A nanobody against dienelactone hydrolase

Our target was a dienelactone hydrolase from Burkholderiaceae: MEFSSRWIDIPAHDGGHFQGYLALPPGGTGPGLLVLQEIFGVNAHIRGVAEQYAAQGYVVLAPDLFWRTSPRLEIGYHGVERVRANELYDQMDKDLALADVSSAAAQLRTLPEIRGKVAAVGFCLGGWLTYAAAAAHVIDIGVSYYGGGIQDALHLADDIVAPMQFHFGEIDPHVPITIASQLRTAFEGRDAEVHTYPEADHGFNCWERETYHPASATLAHERALRFLDQHDLRSMGSAR

The starting binder was a 112-residue nanobody: EVQLVESGGGLVQAGGSLRLSCVASGITLGLALMAWYRQPPGNERDWVATIFGDETNYADSVKGRFTVSRDNAKNTLYLQMNSLEPEDTATYYCWDVLRGIWGQGTLVTVSS

Here is the predicted structure of the unmutated complex.
């Protein structure tokens, strides 16, 4: 009601087109934000996150990163569907996935609704892709939730100039909590925040899953909004 | 196995030009996130340029003088260096960012 949403086409770097879920703020314009999916597709949760940020004044695009397998693929969290999600994740070509994120960022930057910079917020797979996109200079600001694989790619920090915010659950079995101290060291003296959540598991932000932890999700979301607002004001300049 | 081999370094006079090459094997450079770094004598490695698809980014110290490009048919990354200054003297490295793989380096010496 206060915002609108639709799917838009995104031209891929290697030809073809894929789709992204676009959520516009009530005012119709604002800074750009990519919402980067988990291994389950641009599903109800990811579309809901996009709508959360649109309600806060962002022009939000959630690109379909599974399009090379099947357009707008959504995979359930349990059973054989979970096995398929893990298989798609394991088979994902990192270069192609990052290229698709870059195409989505470029498409977002060209929209007449955009004012200022383009940030990304990503979860799990998307948390990793946010970190890689920052290293590729695709985004201006990054917020990464429980990005699996970042602990094996600490060297990417050397290529990042964008402000970065990281969120990790302390009981996450997939991402060792030592990543928090490693990232703090890697980003020492730079514009970065690393937050940990004592009772939070992997996927603590996903209100559709049993791993949802409301206290941690609420606090992390507040921190993300504050972080984006702080840096987004600089990106919009003094147009007001 | 991924390997990166740099070449084209050497001695050049200030104001001169030099073109570095980085030949890749074991990967296709097409959409790979690649970078050039340099290590001045006795110093840490400094970022020079990044290329990803058709997008390029440069350190302020080299912007306007250096150009990164690639030839996908030769699976080769290039760094064209113009208007060279003595401060550009360094060992230059090609870097596959996501895979964390460095080349062996090629020395560039710029004489005043």
């Amino acid at each position: 009601m206060e915002f609108s949403s639709r799917w838009i086409d995104i031209p891929a770097h290697d030809g073809g087109h894929f789709q992204g879920y676009l959520a516009l703020p009530p005012g119709g314009t604002g800074p750009g934000l990519l919402v980067l999916q988990e291994i389950f597709g641009v599903n109800a949760h990811i579309r809901g996150v996009a709508e959360q940020y649109a309600a806060q004044g962002y022009v939000v695009l959630a690109p379909d990163l599974f399009w090379r397998t099947s357009p707008r693929l959504e995979i359930g969290y349990h059973g054989v569907e979970r096995v398929r999600a893990n298989e798609l994740y394991d088979q994902m070509d990192k270069d192609l996935a990052l290229a698709d994120v870059s195409s989505a960022a470029a498409q977002l930057r060209t929209l007449p609704e955009i004012r200022g910079k383009v940030a990304a917020v990503g979860f799990c797979l998307g948390g990793w892709l946010t970190y890689a996109a920052a290293a590729a200079h695709v985004i201006d600001i990054g917020v990464s939730y429980y990005g699996g694989g970042i602990q094996d790619a600490l060297h990417l920090a050397d290529d990042i100039v964008a402000p970065m915010q990281f969120h990790f659950g302390e009981i996450d079995p997939h991402v060792p909590i030592t990543i928090a101290s490693q990232l703090r060291t890697a980003f020492e003296g730079r514009d970065a925040e690393v937050h940990t959540y004592p009772e939070a598991d992997h996927g603590f932000n996903c209100w559709e899953r049993e791993t949802y932890h409301p206290a941690s999700a609420t606090l992390a979301h507040e921190r993300a909004l504050r972080f984006l607002d702080q840096h987004d004001l600089r990106s919009m300049g003094s147009a007001r | 196995e991924v390997q990166l081999v740099e070449s084209g370094g050497g001695l050049v006079q200030a104001g001169g030009s030099l073109r570095l090459s980085c030949v890749a094997s074991g990967i296709t450079l097409g959409l790979a996130l690649m970078a050039w770094y340099r290590q001045p004598p006795g110093n840490e490695r400094d970022w020079v340029a990044t290329i990803f698809g058709d997008e390029t980014n440069y350190a302020d110290s080299v912007k306007g003088r250096f150009t990164v490009s690639r030839d996908n048919a030769k699976n080769t990354l290039y760094l064209q260096m113009n208007s060279l200054e003595p401060e550009d003297t360094a060992t230059y490295y090609c870097w596959d960012v996501l895979r964390g793989i460095w080349g062996q380096g090629t020395l560039v010496t710029v004489s005043s």

The site was largely helical. One stretch of the target offered Lys94, Asp95, Leu96, Leu98, Ala99 and Ser102, while other helices added Ala136, His155, Leu156 and Asp159, and loops supplied His13, His137 and Val138. Numbering runs sequentially along each chain, without an antibody scheme.

At each step, a script made substitutions in the incumbent, the best design so far. All structures and effects were computed, and none was confirmed by experiment.

Step 1. We began with Phe52→Trp in the binder's CDR2, where the phenylalanine lay against target Leu98, Ala99, Ser102, Ala136 and Val138. The predicted effect was strongly negative. The variant could not be placed reliably on the target, perhaps because the larger indole ring had too little room in that patch.

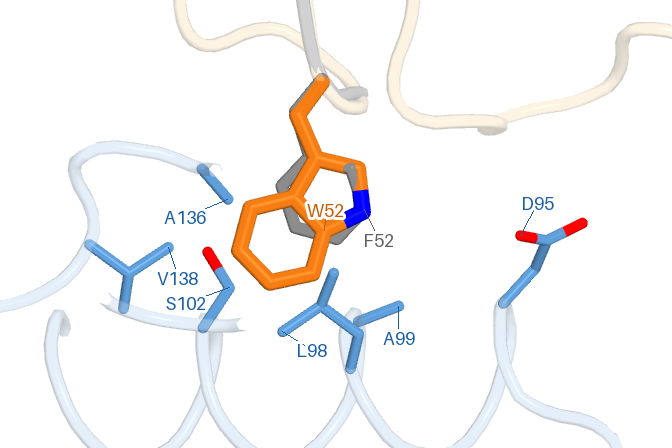
Phe52→Trp laid onto the earlier pose, with the old side chain in gray, the new one in orange, and target residues including Leu98, Ser102 and Val138 in blue. Dashes in these pictures mark polar contacts in a single prediction; the text follows the consensus of the predictions, so the two can differ.

Step 2. Next came Leu33→Pro + Phe52→Tyr + Arg99→Val. Binder Leu33 touched target Leu98, Phe52 covered the patch just described, and Arg99 formed a salt bridge with target Asp95. Together they had a large negative predicted effect, and no dependable pose emerged. Valine could not have kept the salt bridge, though the proline or the added hydroxyl may also have hurt.

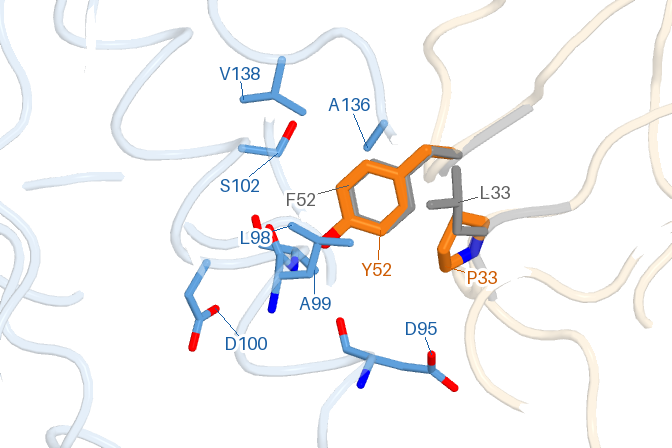
Phe52→Tyr + Leu33→Pro laid onto the earlier pose, near target Leu98, Ser102 and Ala136.

Step 3. Leu33→Met + Thr50→Gln + Trp95→Tyr changed all three binder loops. The leucine rested on target Leu98, the threonine had no consistent partner, and the tryptophan met target His155. The predicted effect was heavily negative. With the placement uncertain, the contacts offered no explanation.

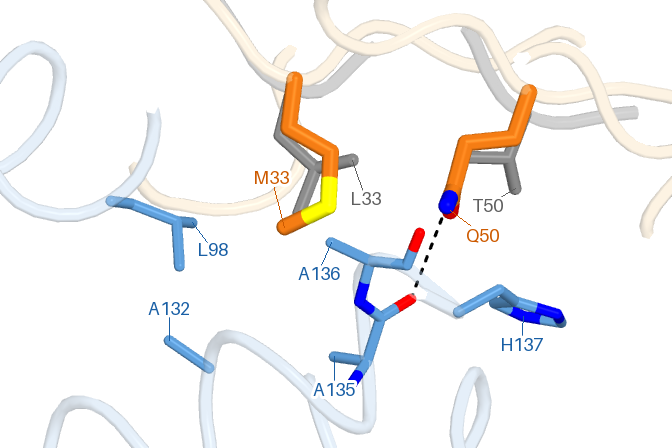
Leu33→Met + Thr50→Gln, with target Leu98, Ala136 and His137.

Step 4. In Phe52→Trp + Asn57→His + Leu98→Phe, the tryptophan returned with two companions. Binder Asn57 had leaned on target His137, and the binder's Leu98 on the target's Lys94 and Leu98. Again the predicted effect was strongly negative, without a trustworthy pose. The tryptophan had done similar harm alone, so we learned little about the others.

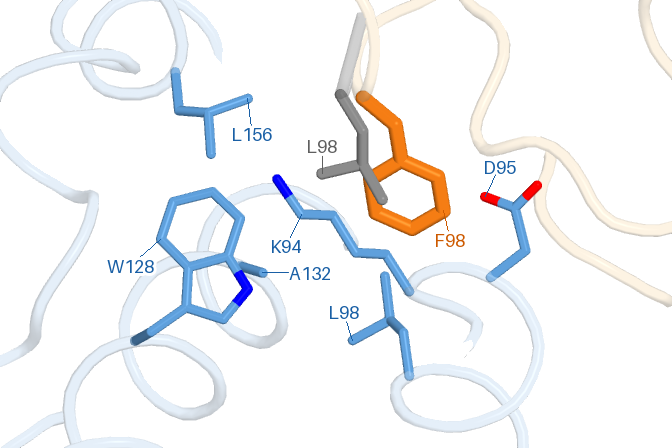
Binder Leu98→Phe laid onto the earlier pose, among target Lys94, Leu98 and Trp128.

Step 5. Phe52→Leu + Arg99→Lys + Gly100→Ile replaced the binder's ring over target Ala99, its partner for target Asp95, and a glycine with no lasting contact. This gave a negative predicted effect and an unsettled pose. Keeping a hydrophobic residue at 52 and a positive charge at 99 was apparently not enough, at least with a branched side chain at 100.

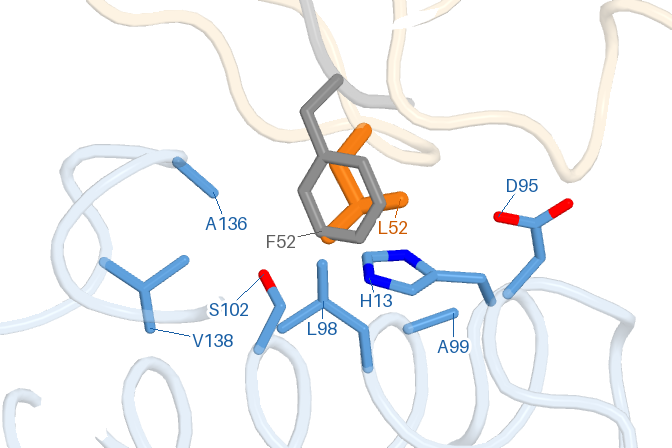
Phe52→Leu, with target Leu98, Ala99, Ser102 and Val138.

Step 6. Ala32→Arg, in the binder's CDR1, replaced a residue that only grazed target Asp95. The predicted effect came out negative, leaving the starting design as the incumbent. Arginine beside aspartate sounds attractive, but there was no reliable pose to show why it did not help here.

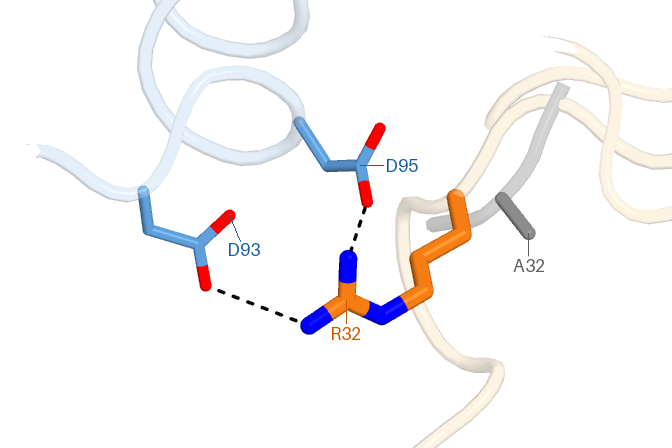
Ala32→Arg, with target Asp93 and Asp95.

Step 7. Phe52→Pro removed the binder ring that spanned target Leu98, Ala99, Ser102, Ala136 and Val138. The predicted effect was strongly positive, and this variant became the incumbent. The pose shifted, with the proline meeting target His13 and its backbone hydrogen bonding to target Ser102. Binder Thr50 gained a hydrogen bond to the backbone of target Ala136, binder Tyr37 gained one to target His137, and binder Leu31 reached target Asp14. Meanwhile, binder Asn57 and Val97 lost their packing against target His137 and Leu156, respectively. A compact, rigid residue probably let the loop settle in a way that bulkier side chains did not.

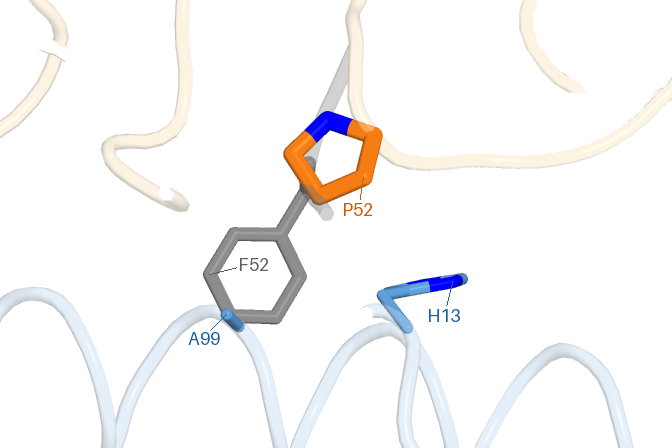
Phe52→Pro, with the old binder laid onto the new pose beside target His13 and Ala99.

Step 8. Leu33→Phe + Pro52→Arg + Val97→Ile enlarged three binder residues. The leucine had touched target Leu98, the proline target His13 and Ser102, and the valine target Ala136. A large negative predicted effect followed, with no credible placement. Losing the proline was a likely cause, although crowding at the other positions could have contributed.

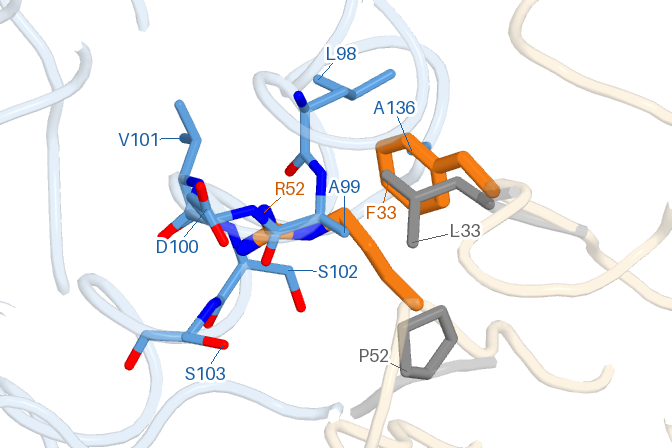
Pro52→Arg + Leu33→Phe laid onto the earlier pose, near target Leu98, Ser102 and Ala136.

Step 9. Then came Ala32→Arg + Glu55→Asn + Asn57→Phe. The binder's alanine sat against target Asp95, its glutamate had no regular contact, and its asparagine hydrogen bonded to the backbone of target His137. The predicted effect was positive, and all three were carried forward. Binder Asn55 now touched target His13 and hydrogen bonded to the target's Ser102, Ser103 and Ala99 backbone. Binder Phe57 covered target Ser102 and Val138, while Arg32 stayed against target Asp95 without a salt bridge. The backbones of binder Leu33 and Val97 also gained hydrogen bonds to target Asp95 and His155, respectively. An amide suits serine hydroxyls and a ring suits valine, so the CDR2 pair was a plausible source of the gain, though neither was tested alone.

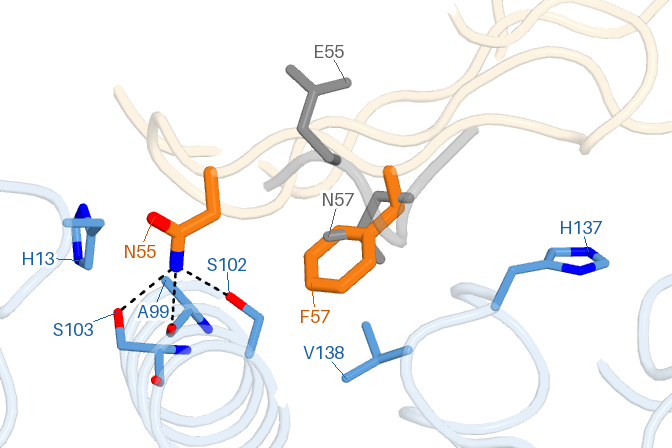
Glu55→Asn + Asn57→Phe, with the old binder laid onto the new pose near target His13, Ser102, Ser103 and Val138.

Step 10. Val97→Ile + Leu98→Lys + Gly100→Pro all fell in the binder's CDR3. The valine's backbone bonded to target His155, which the glycine just brushed, and the leucine nestled among target Lys94, Asp95, Leu98 and Trp128. Here the predicted effect was sharply negative. The isoleucine added contact with target Leu156, and the proline with target His155. The lysine formed a salt bridge with target Asp95, but binder Arg32, Leu33 and Arg99 lost their interactions with that aspartate. The variant seemed to have given up hydrophobic packing for a charge pair that merely displaced another.

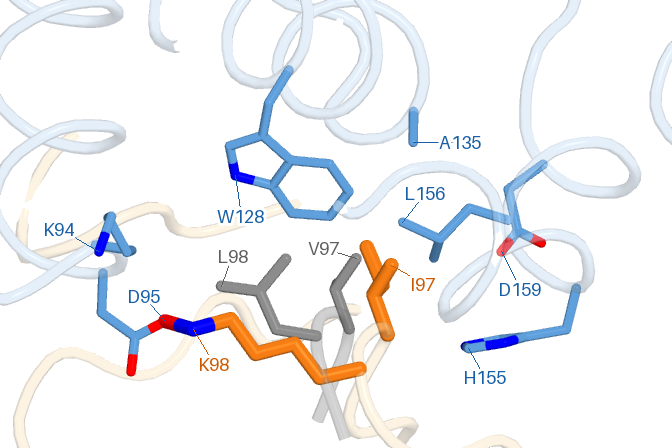
Binder Leu98→Lys + Val97→Ile, with target Asp95, Trp128, His155 and Leu156.

Step 11. Before Arg32→Leu + Gly53→Glu + Gly100→His, the binder's arginine rested on target Asp95, its Gly53 skimmed target His13 and Ala99, and its Gly100 skimmed target His155. The predicted effect proved strongly negative. The histidine did reach target His155 and Leu156 and hydrogen bond to target Asp159, but the leucine and glutamate made only faint contact. Binder Leu33 also lost its hold on target Asp95 and Ala136, and binder Tyr37 left target Asp159. Those losses may have outweighed the gains.

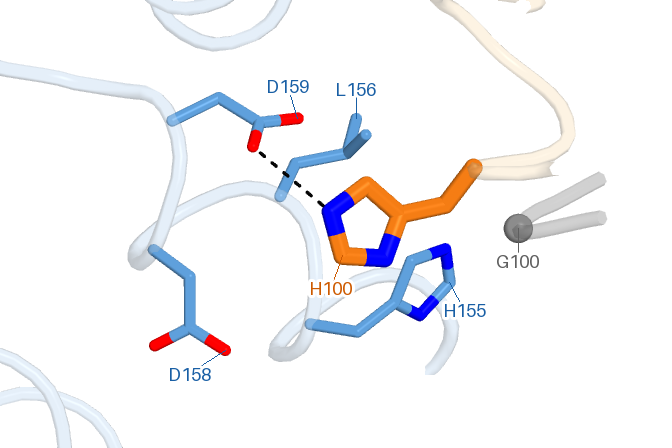
Gly100→His, with target His155, Leu156 and Asp159.

Step 12. Leu31→Gln + Asp54→Asn + Trp95→Tyr addressed two parts of the site. Binder Leu31 lay against target His13, binder Asp54 hardly reached it, and binder Trp95 rested on target Asp159. The predicted effect was large and positive, giving a new incumbent. The glutamine contacted target His13 and Leu96, and the asparagine settled against that histidine with a backbone hydrogen bond. The tyrosine hydrogen bonded to target Asp159. Binder Gly100 gained a backbone hydrogen bond to target His155, although binder Tyr37 lost its contacts with target His137 and Asp159. A hydroxyl suits a carboxylate, and a neutral residue at 54 may have been easier to bury, but the credit belonged to the set.

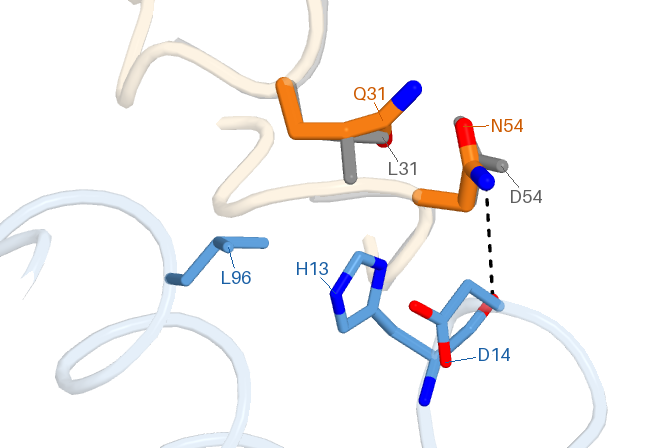
Leu31→Gln + Asp54→Asn, with target His13, Asp14 and Leu96.

Step 13. Phe57→Arg exchanged the binder ring lying over target Ser102 and Val138. Its predicted effect was negative. The arginine hydrogen bonded to the backbone of target His137 but came close to target Arg109. Repulsion between like charges, along with the lost packing, probably explained the cost.

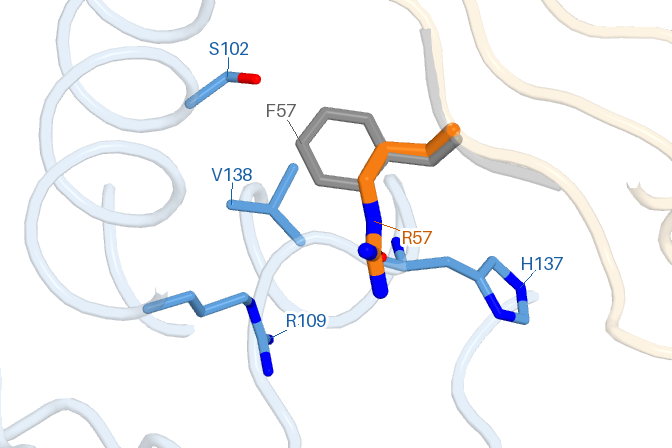
Phe57→Arg, with target Ser102, Arg109, His137 and Val138.

Step 14. Arg32→Ser + Thr50→Asn + Phe57→Thr altered the binder's contact with target Asp95, its hydrogen bond and packing at target Ala136, and its cover over target Ser102 and Val138. The combination had a strongly negative predicted effect. No firm pose was found, though the smaller side chains at 32 and 57 may have sacrificed too much contact.

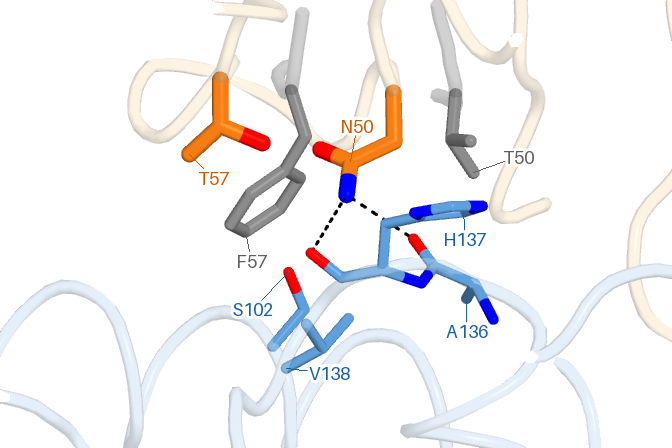
Thr50→Asn + Phe57→Thr, with target Ser102, Ala136 and Val138.

Step 15. Leu29→Ser + Gln31→Leu + Tyr95→Trp replaced a binder leucine with no stable partner, the glutamine on target His13 and Leu96, and the tyrosine bonded to target Asp159. The predicted effect was negative by a wide margin, and the pose became uncertain. Two substitutions reversed parts of step 12, suggesting that binder Gln31, Tyr95 or both mattered, although the serine could also have been responsible.

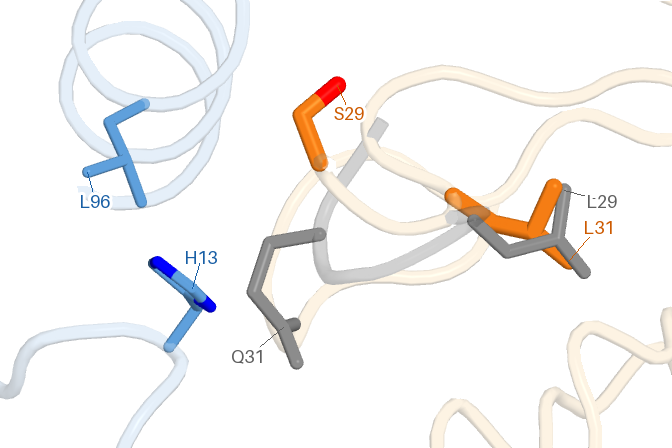
Gln31→Leu + Leu29→Ser laid onto the earlier pose, near target His13 and Leu96.

The best design was therefore the incumbent from step 12, carrying Leu31→Gln + Ala32→Arg + Phe52→Pro + Asp54→Asn + Glu55→Asn + Asn57→Phe + Trp95→Tyr. Relative to the start, the predicted effect was strongly positive, and the interface was modelled with confidence.

Its sequence was: EVQLVESGGGLVQAGGSLRLSCVASGITLGQRLMAWYRQPPGNERDWVATIPGNNTFYADSVKGRFTVSRDNAKNTLYLQMNSLEPEDTATYYCYDVLRGIWGQGTLVTVSS

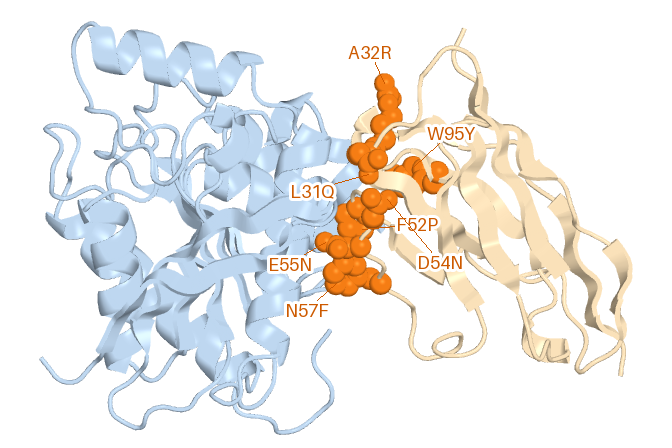
The whole final complex, with the target in pale blue, the binder in pale orange, and side chains that differ from the start as orange spheres.

So what did this target want from a binder? In CDR2, the predictions favored a compact proline at 52, the only gain traced to a single substitution. Around it they favored Thr50 bonding to the backbone of target Ala136, neutral amides at 54 and 55 facing the target's His13 and nearby serines, and an aromatic ring at 57 over target Val138.

In the other loops, the evidence came mostly from grouped substitutions. The favored binder set Gln31 against target His13 and surrounded target Asp95 with Arg32, the backbone of Leu33 and a salt bridge from Arg99. It kept its own hydrophobic Leu98 against target Leu98 and Trp128, offered CDR3 backbone hydrogen bonds to target His155, and presented Tyr95 as a hydrogen bond donor to target Asp159.

The predictions argued against bulky residues at binder position 52, a positive charge at 57 near target Arg109 and, less certainly, a charge at binder position 98. They also disfavored variants that gained new contacts while disturbing the network around target Asp95.